Nanobody design against a Pseudomonas Centromere protein J C-terminal domain-containing protein

The nanobody covers a run of strands and connecting loops on a Centromere protein J C-terminal domain-containing protein from Pseudomonas. The strands present aromatic and aliphatic side chains, while the loops are largely polar. All structures and binding changes described here are computed predictions, not experimental observations.

Target sequence: MGVAKNPDGSISLSDGSLVNPGQTAVTRPDGIIQHVDGRVEHPDGRIVWPDDTVEYPDGRIVWADGTEQLADGSIKYPDGLAYDAQGNLQEL

Starting nanobody: QVQLQESGGGLVQAGGSLRLSCAASGSISSIDPPGWYRQAPGKQREFVAISIGGRANYAGSVKGRFTISRDNAKNTVYLQMNSLEPEDTAVYYCNVIIGKRHYWGQGTQVTVSA

The predicted pose of the binder on its target:
């Protein structure tokens, strides 16, 4: 495996990936960033966590159980229960 | 039934920090998402932070400055507020979701002076 240390302290791998200077993340040639804590950053700005929770760049989060929260704080559960941005129950 | 009691509010100058506490009576175990909301004068209550599955989500206006956490041994939820701005002035409410119902505290006033 070819390894080249760059002037900024990062490490270039033979497959074109780049290890950051702190050795906590690897950026793949396709722009995916894999972190030692298991989270994966995508080029479109999503962050996927090891439990399959997904954070979106617009502030939306989708938890592993399918619960969805928008940036304004409103929450929608998989069974259809929803709470608005003020935390009030929204009936279906 | 759970009852929530906030504390730690007060007057702080811009750029300062405060830590809010929310003590709960009854169980708010690691599976019950705690959260914080706030209401500024003349505005509707708005989402600030929530912790689900050990992860946090924040309103965009506070992301990077506020941190939600919990101490299960003390049955207490915290909101660490750093780099406070006058626009953060509000009554802060903690809540917890148990069985998909929100339970609310009475609120604690935070005032950030220029």

Numbering is sequential along each chain and follows no antibody scheme. Initially, the binder's CDR2 lies over target W49, I61 and W63, its CDR3 meets target Y77, L81 and Y83, and its framework rests against the target loop around Q86.

Round 1 makes I52K and H102Y. Binder I52 lies against target W63 and hydrogen-bonds to it through the backbone, while binder H102 touches target Y83. The variant far outperforms the start in silico and becomes the current lead. K52 stays against W63, reaches target T67 and forms a salt bridge with target D65, and Y102 adds target G87. Binder I50 also meets W63, though binder K100 loses its salt bridge to target D79. Lysine plausibly suits an aromatic ring bordered by an acid, but either mutation could contribute.

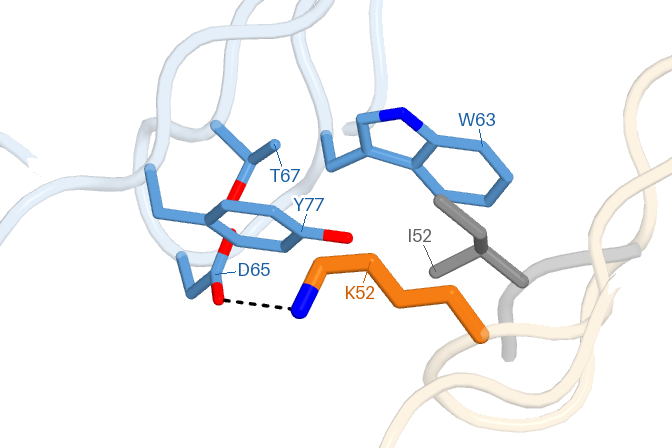
I52K, with the old side chain in gray, the new one in orange, and target W63, D65, T67 and Y77 in blue. Here and below, any dashes link polar atoms that lie close in one sampled model; the text follows the consensus of the predictions, so the two can differ.

Round 2 pairs K52F with A56M. Binder K52 contacts target W63, T67 and D65, whereas binder A56 only grazes W63. The pair is predicted to bind worse than the current lead. F52 retains only W63, M56 finds no lasting partner, and binder I50 and N57 slip off W63. Losing the D65 salt bridge is a likely cost, even though binder K100 regains its own.

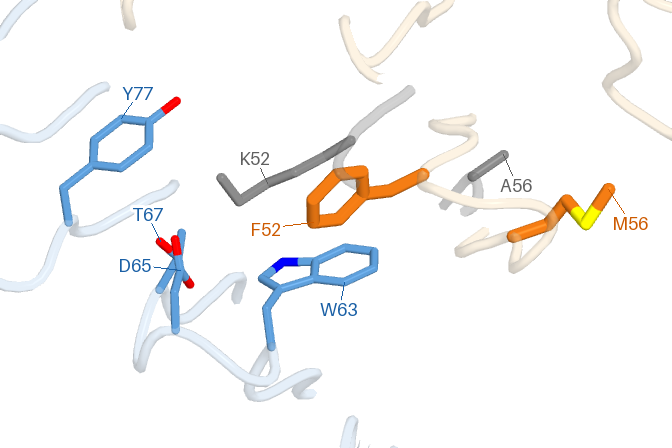
K52F and A56M beside target W63, D65 and T67.

Round 3 tries R55I. Binder R55 lies across target W49, T53 and W63 and pairs with target E55. Predicted binding is about the same, so the lead stands. I55 keeps only W49 and T53, suggesting that nonpolar contact there can serve without the charge.

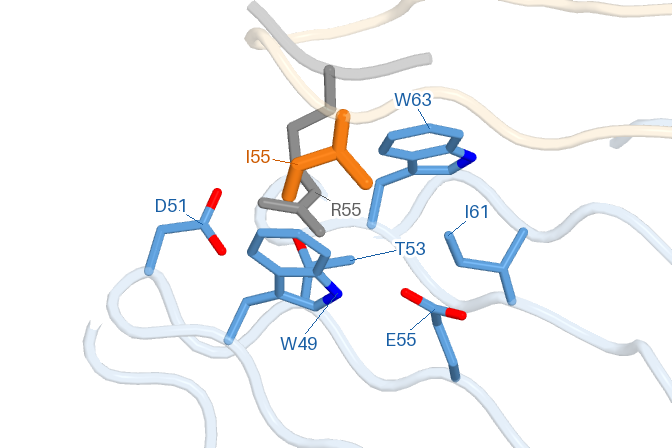
R55I among target W49, T53, E55 and W63.

Round 4 makes Y102V, replacing a binder ring that touches target Y83 and G87. The variant runs level with the current lead in silico and is not kept. V102 still meets Y83, so a large ring appears unnecessary in this setting.

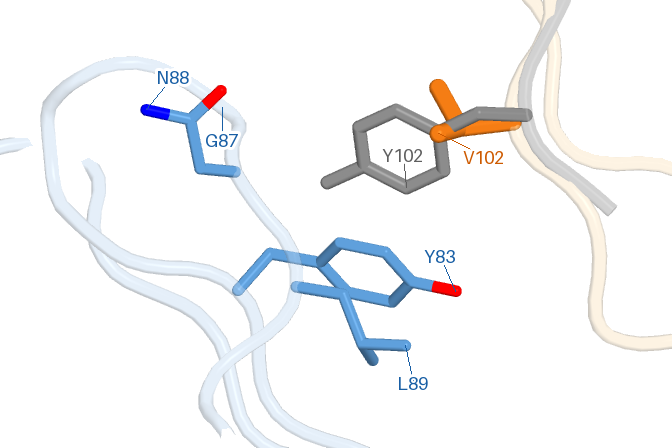
Y102V near target Y83 and G87.

Round 5 combines P33R and R55Q. Binder P33, in CDR1, rests on target Y77, and binder R55 spans target W49, T53, E55 and W63. This variant underperforms badly in silico. It cannot be placed reliably on the target, so no contacts explain the loss. Removing proline might loosen CDR1, but its effect cannot be separated from that of R55Q.

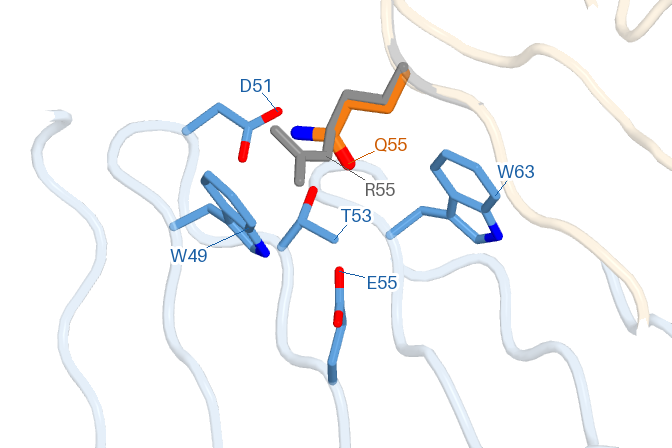
R55Q laid onto the earlier design's pose, near target W49, T53 and E55.

Round 6 introduces K52P and Y102F. Binder K52 links target W63, T67 and D65, and binder Y102 touches target Y83 and G87. The result is predicted to bind far worse. P52 keeps W63 and T67 but cannot pair with D65, while F102 keeps only Y83. Both replacements of K52 lose the salt bridge, which hints that it matters, though neither is tested alone. Proline may also strain CDR2.

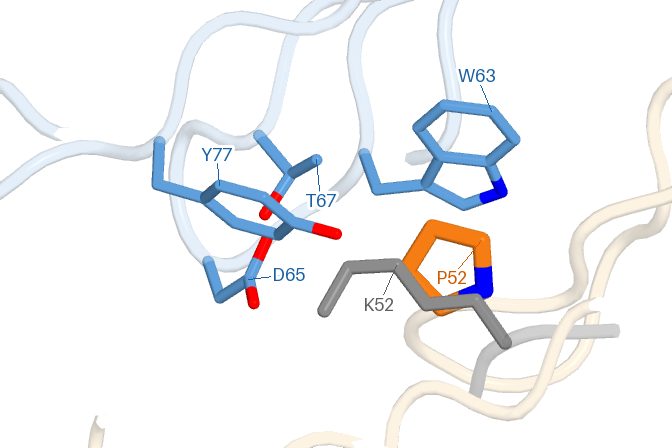
K52P beside target W63, D65 and T67.

Round 7 tests Y102N at the binder position facing target Y83 and G87. The prediction is essentially unchanged, and tyrosine stays. N102 touches Y83 and hydrogen-bonds to the G87 backbone, perhaps making up for the lost ring.

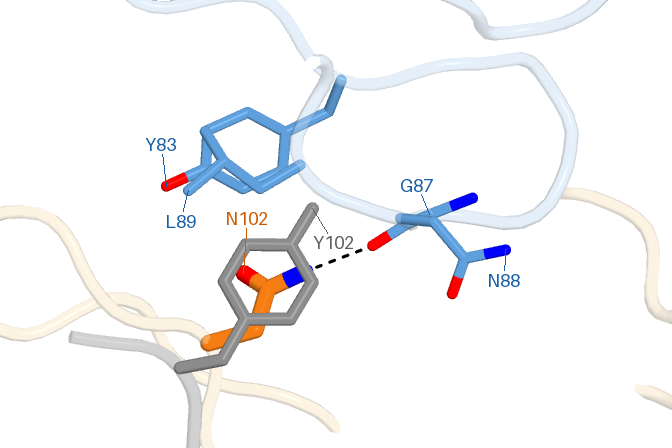
Y102N near target Y83, G87 and N88.

Round 8 joins R55Y with Y102I. Binder R55 covers the patch around target W49 and E55, and binder Y102 meets target Y83 and G87. In silico, the pair underperforms the current lead by a wide margin. No dependable binding geometry emerges, and since both positions have tolerated other residues, the cause is unclear.

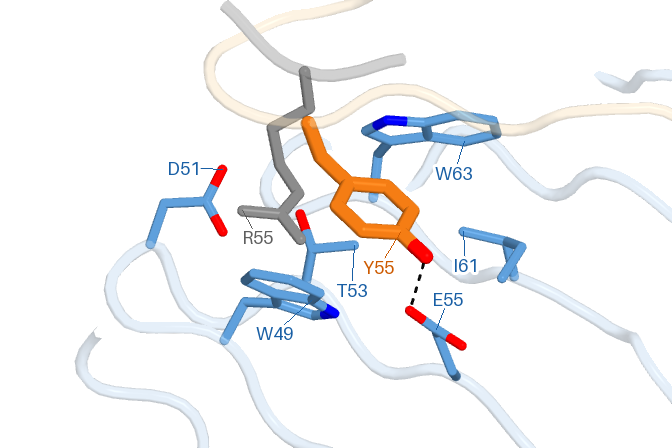
R55Y with target W49, T53, E55 and W63.

Round 9 couples R55Y with N57S. Binder R55 covers that same patch, while binder N57 lies against target I61 and W63 and hydrogen-bonds to target Q69. The variant is predicted to bind worse. Y55 makes broad contact, including I61, and trades the salt bridge with target E55 for a hydrogen bond. S57 keeps W63 and Q69 but loses I61. Serine may be too short, or tyrosine may fit poorly despite its contacts, as both variants carrying it fall behind.

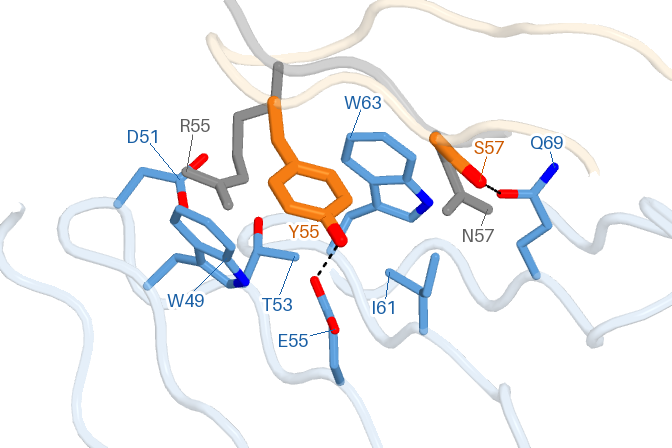
R55Y and N57S among target W49, E55, I61, W63 and Q69.

Round 10 changes CDR3 with I97R and K100Y. Binder I97 touches target Y77, and binder K100 touches target L81. The pair outperforms the current lead in silico and replaces it. R97 keeps Y77, forms a salt bridge with target D79, and both contacts and hydrogen-bonds to target Y83. Y100 lies over D79 and L81 with a backbone hydrogen bond to Y83, and binder Y102 now hydrogen-bonds to Y77. Arginine's flat, charged tip probably suits tyrosines next to an acid, although the gain belongs to the pair.

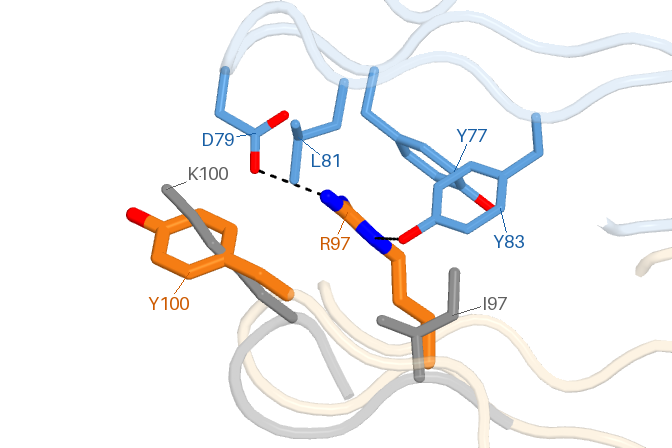
I97R and K100Y against target Y77, D79, L81 and Y83.

Round 11 makes R55K and N57L. In the current lead, binder R55 touches target W49 and T53 and pairs with target D51, while binder N57 contacts target I61, W63 and Q69. The variant is predicted to bind much worse, and its placement is uncertain. Leucine cannot make asparagine's side-chain hydrogen bonds, a possible cause that no modelled contacts confirm.

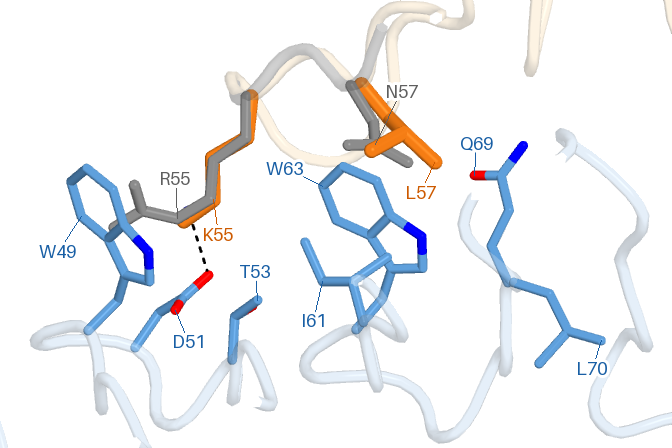
R55K and N57L with target W49, D51, I61, W63 and Q69.

Round 12 tries Y100F. Binder Y100 rests on target D79 and L81, with its backbone bonded to target Y83. The two designs are comparable in silico, and the lead is retained. F100 preserves all these contacts, so the hydroxyl seems dispensable.

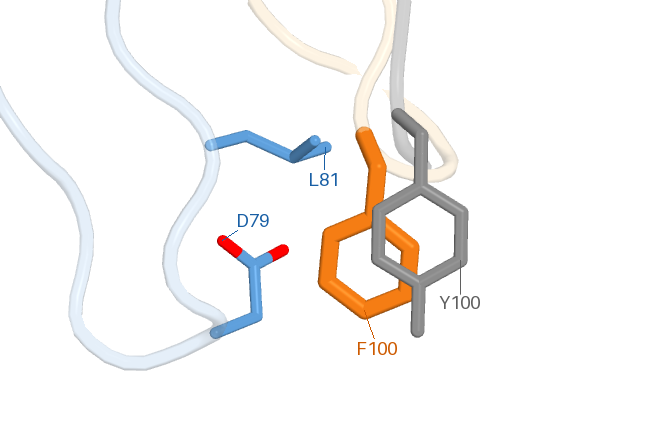
Y100F beside target D79 and L81.

Round 13 introduces G53E where the binder's glycine only brushes target D51. Predicted binding hardly moves, and the mutation is left out. E53 sits near the like charge of target D65, and binder I50 loses touch with target W63. An exposed, flexible glutamate may soften the repulsion.

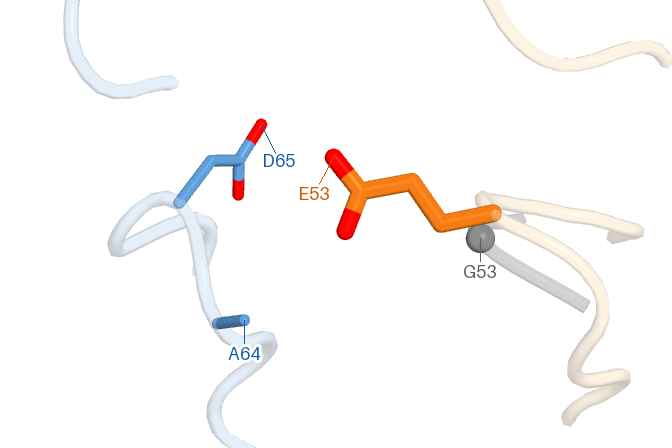
G53E near target A64 and D65.

Round 14 makes P34V in CDR1, where the binder's proline has no consistent contact with the target. The variant is predicted to bind better and becomes the current lead. V34 has no consistent contact either, so the interface does not explain the gain. Valine may help indirectly by changing the shape or support of the loop.

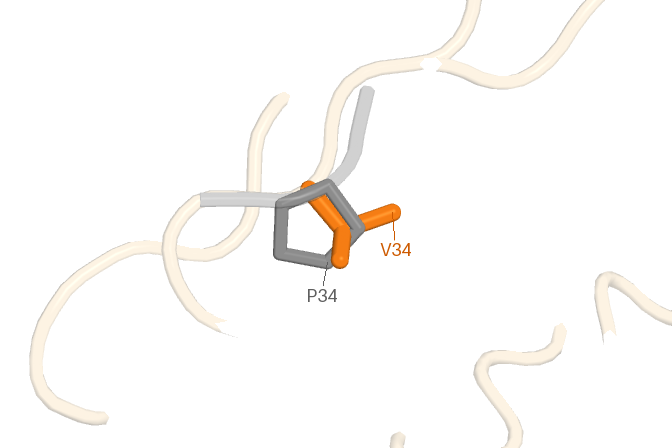
P34V, with no target residue close enough to be drawn.

Round 15 reverses a charge with R101E, at a binder residue that just skims target Y83. It ties with the current lead in silico and is not adopted. E101 makes no lasting contact, which probably explains why the charge matters little.

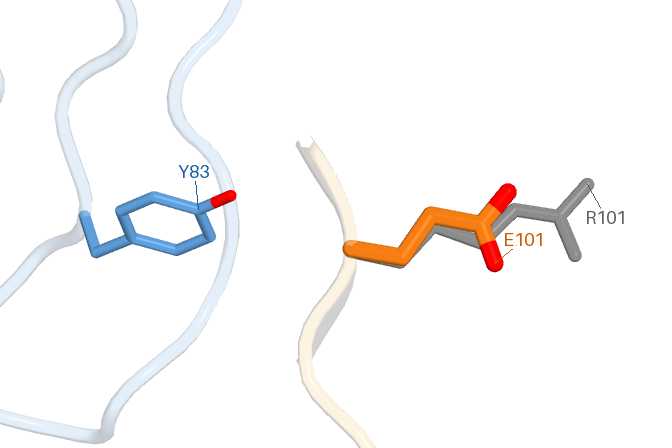
R101E near target Y83.

Round 16 combines I50Q and Y102R. Binder I50 sits against target W63, while binder Y102 hydrogen-bonds to target Y77 and touches it along with target Y83 and G87. The combination underperforms sharply in silico, with no trustworthy bound arrangement. A polar group against W63 could be costly, as could another arginine near binder R97, but both explanations are conjecture.

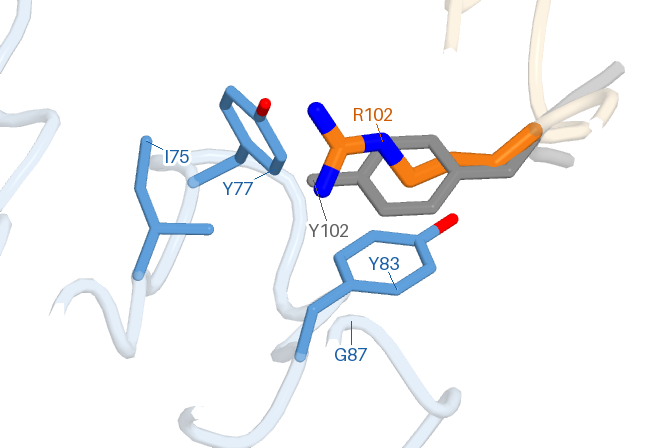
Y102R with target I75, Y77, Y83 and G87.

Round 17 makes R55K and N57K. Binder R55 engages target W49, T53 and D51, and binder N57 engages target I61, W63 and Q69. This design is predicted to bind far worse and gives no reliable contacts to inspect. A long, charged side chain may fit poorly at position 57, though R55K, shared with round 11, could also be responsible.

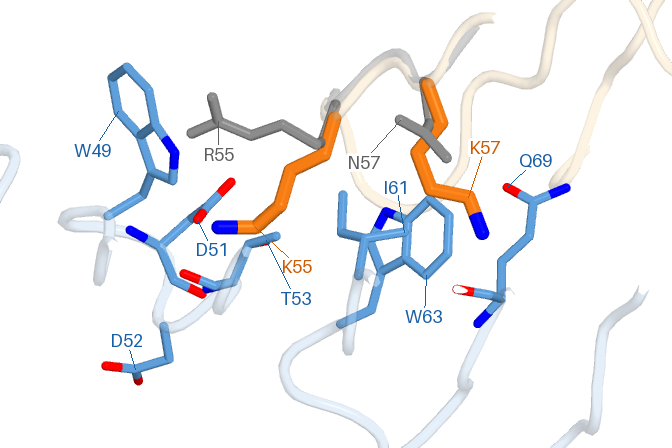
N57K and R55K laid onto the earlier design's pose, near target W49, D51, I61, W63 and Q69.

Round 18 tests Y100R. Binder Y100 touches target L81 and bonds through its backbone to target Y83. There is no clear change in predicted binding, so tyrosine remains. R100 keeps those contacts and pairs with target D79, but binder R97 loses its hydrogen bond to Y83, and the effects may cancel.

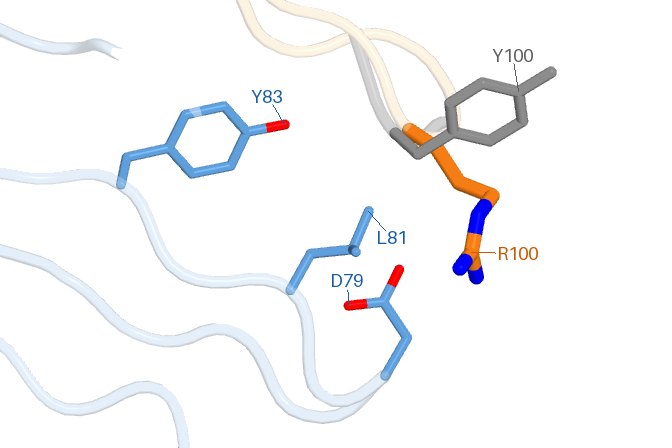
Y100R beside target D79, L81 and Y83.

The best design overall is the lead from round 14, carrying P34V, I52K, I97R, K100Y and H102Y. It is predicted to bind far better than the start, with moderate confidence in the modelled interface.

Final nanobody: QVQLQESGGGLVQAGGSLRLSCAASGSISSIDPVGWYRQAPGKQREFVAISKGGRANYAGSVKGRFTISRDNAKNTVYLQMNSLEPEDTAVYYCNVRIGYRYYWGQGTQVTVSA

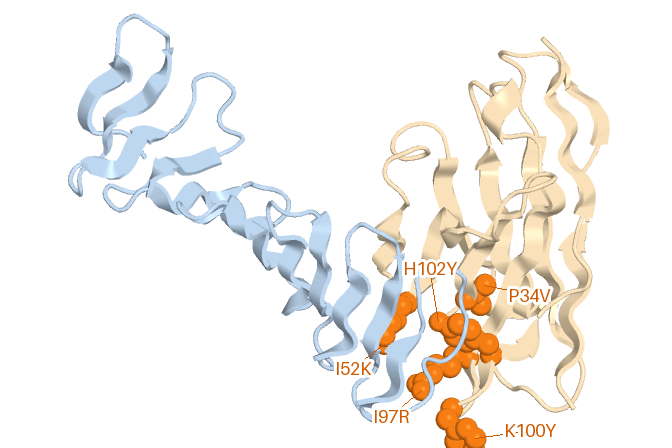
The final complex, with the target in pale blue, the binder in pale orange, and side chains that differ from the start as orange spheres.

The predictions favor a binder that covers this target's aromatic residues while reaching the acids beside them. Long, positive side chains do both: binder K52 spans target W63 and D65, and binder R97 joins target Y77, Y83 and D79, although each arrives with a second mutation. Nonpolar I50 and the compact amide of N57 complete the binder's hold around target W63, I61 and Q69. Framework residues Y37, Q44, R45, F47 and W104 meet the target loop from A85 to N88 and remain untested. Valine is favored over proline at binder position 34, apparently for indirect reasons.

Other binder positions allow more freedom. Position 100 accepts tyrosine, phenylalanine or arginine, all able to lie against target L81, and position 55 accepts arginine or isoleucine against target W49 and T53. Position 102 tolerates valine or asparagine, at least before its tyrosine engages target Y77. Glutamate at 53 or 101 brings no predicted benefit. The warnings all come from paired mutations, so they are tentative: the predictions favor keeping the binder's P33, I50, K52 and N57, and avoiding tyrosine, lysine or glutamine at 55 and arginine or isoleucine at 102.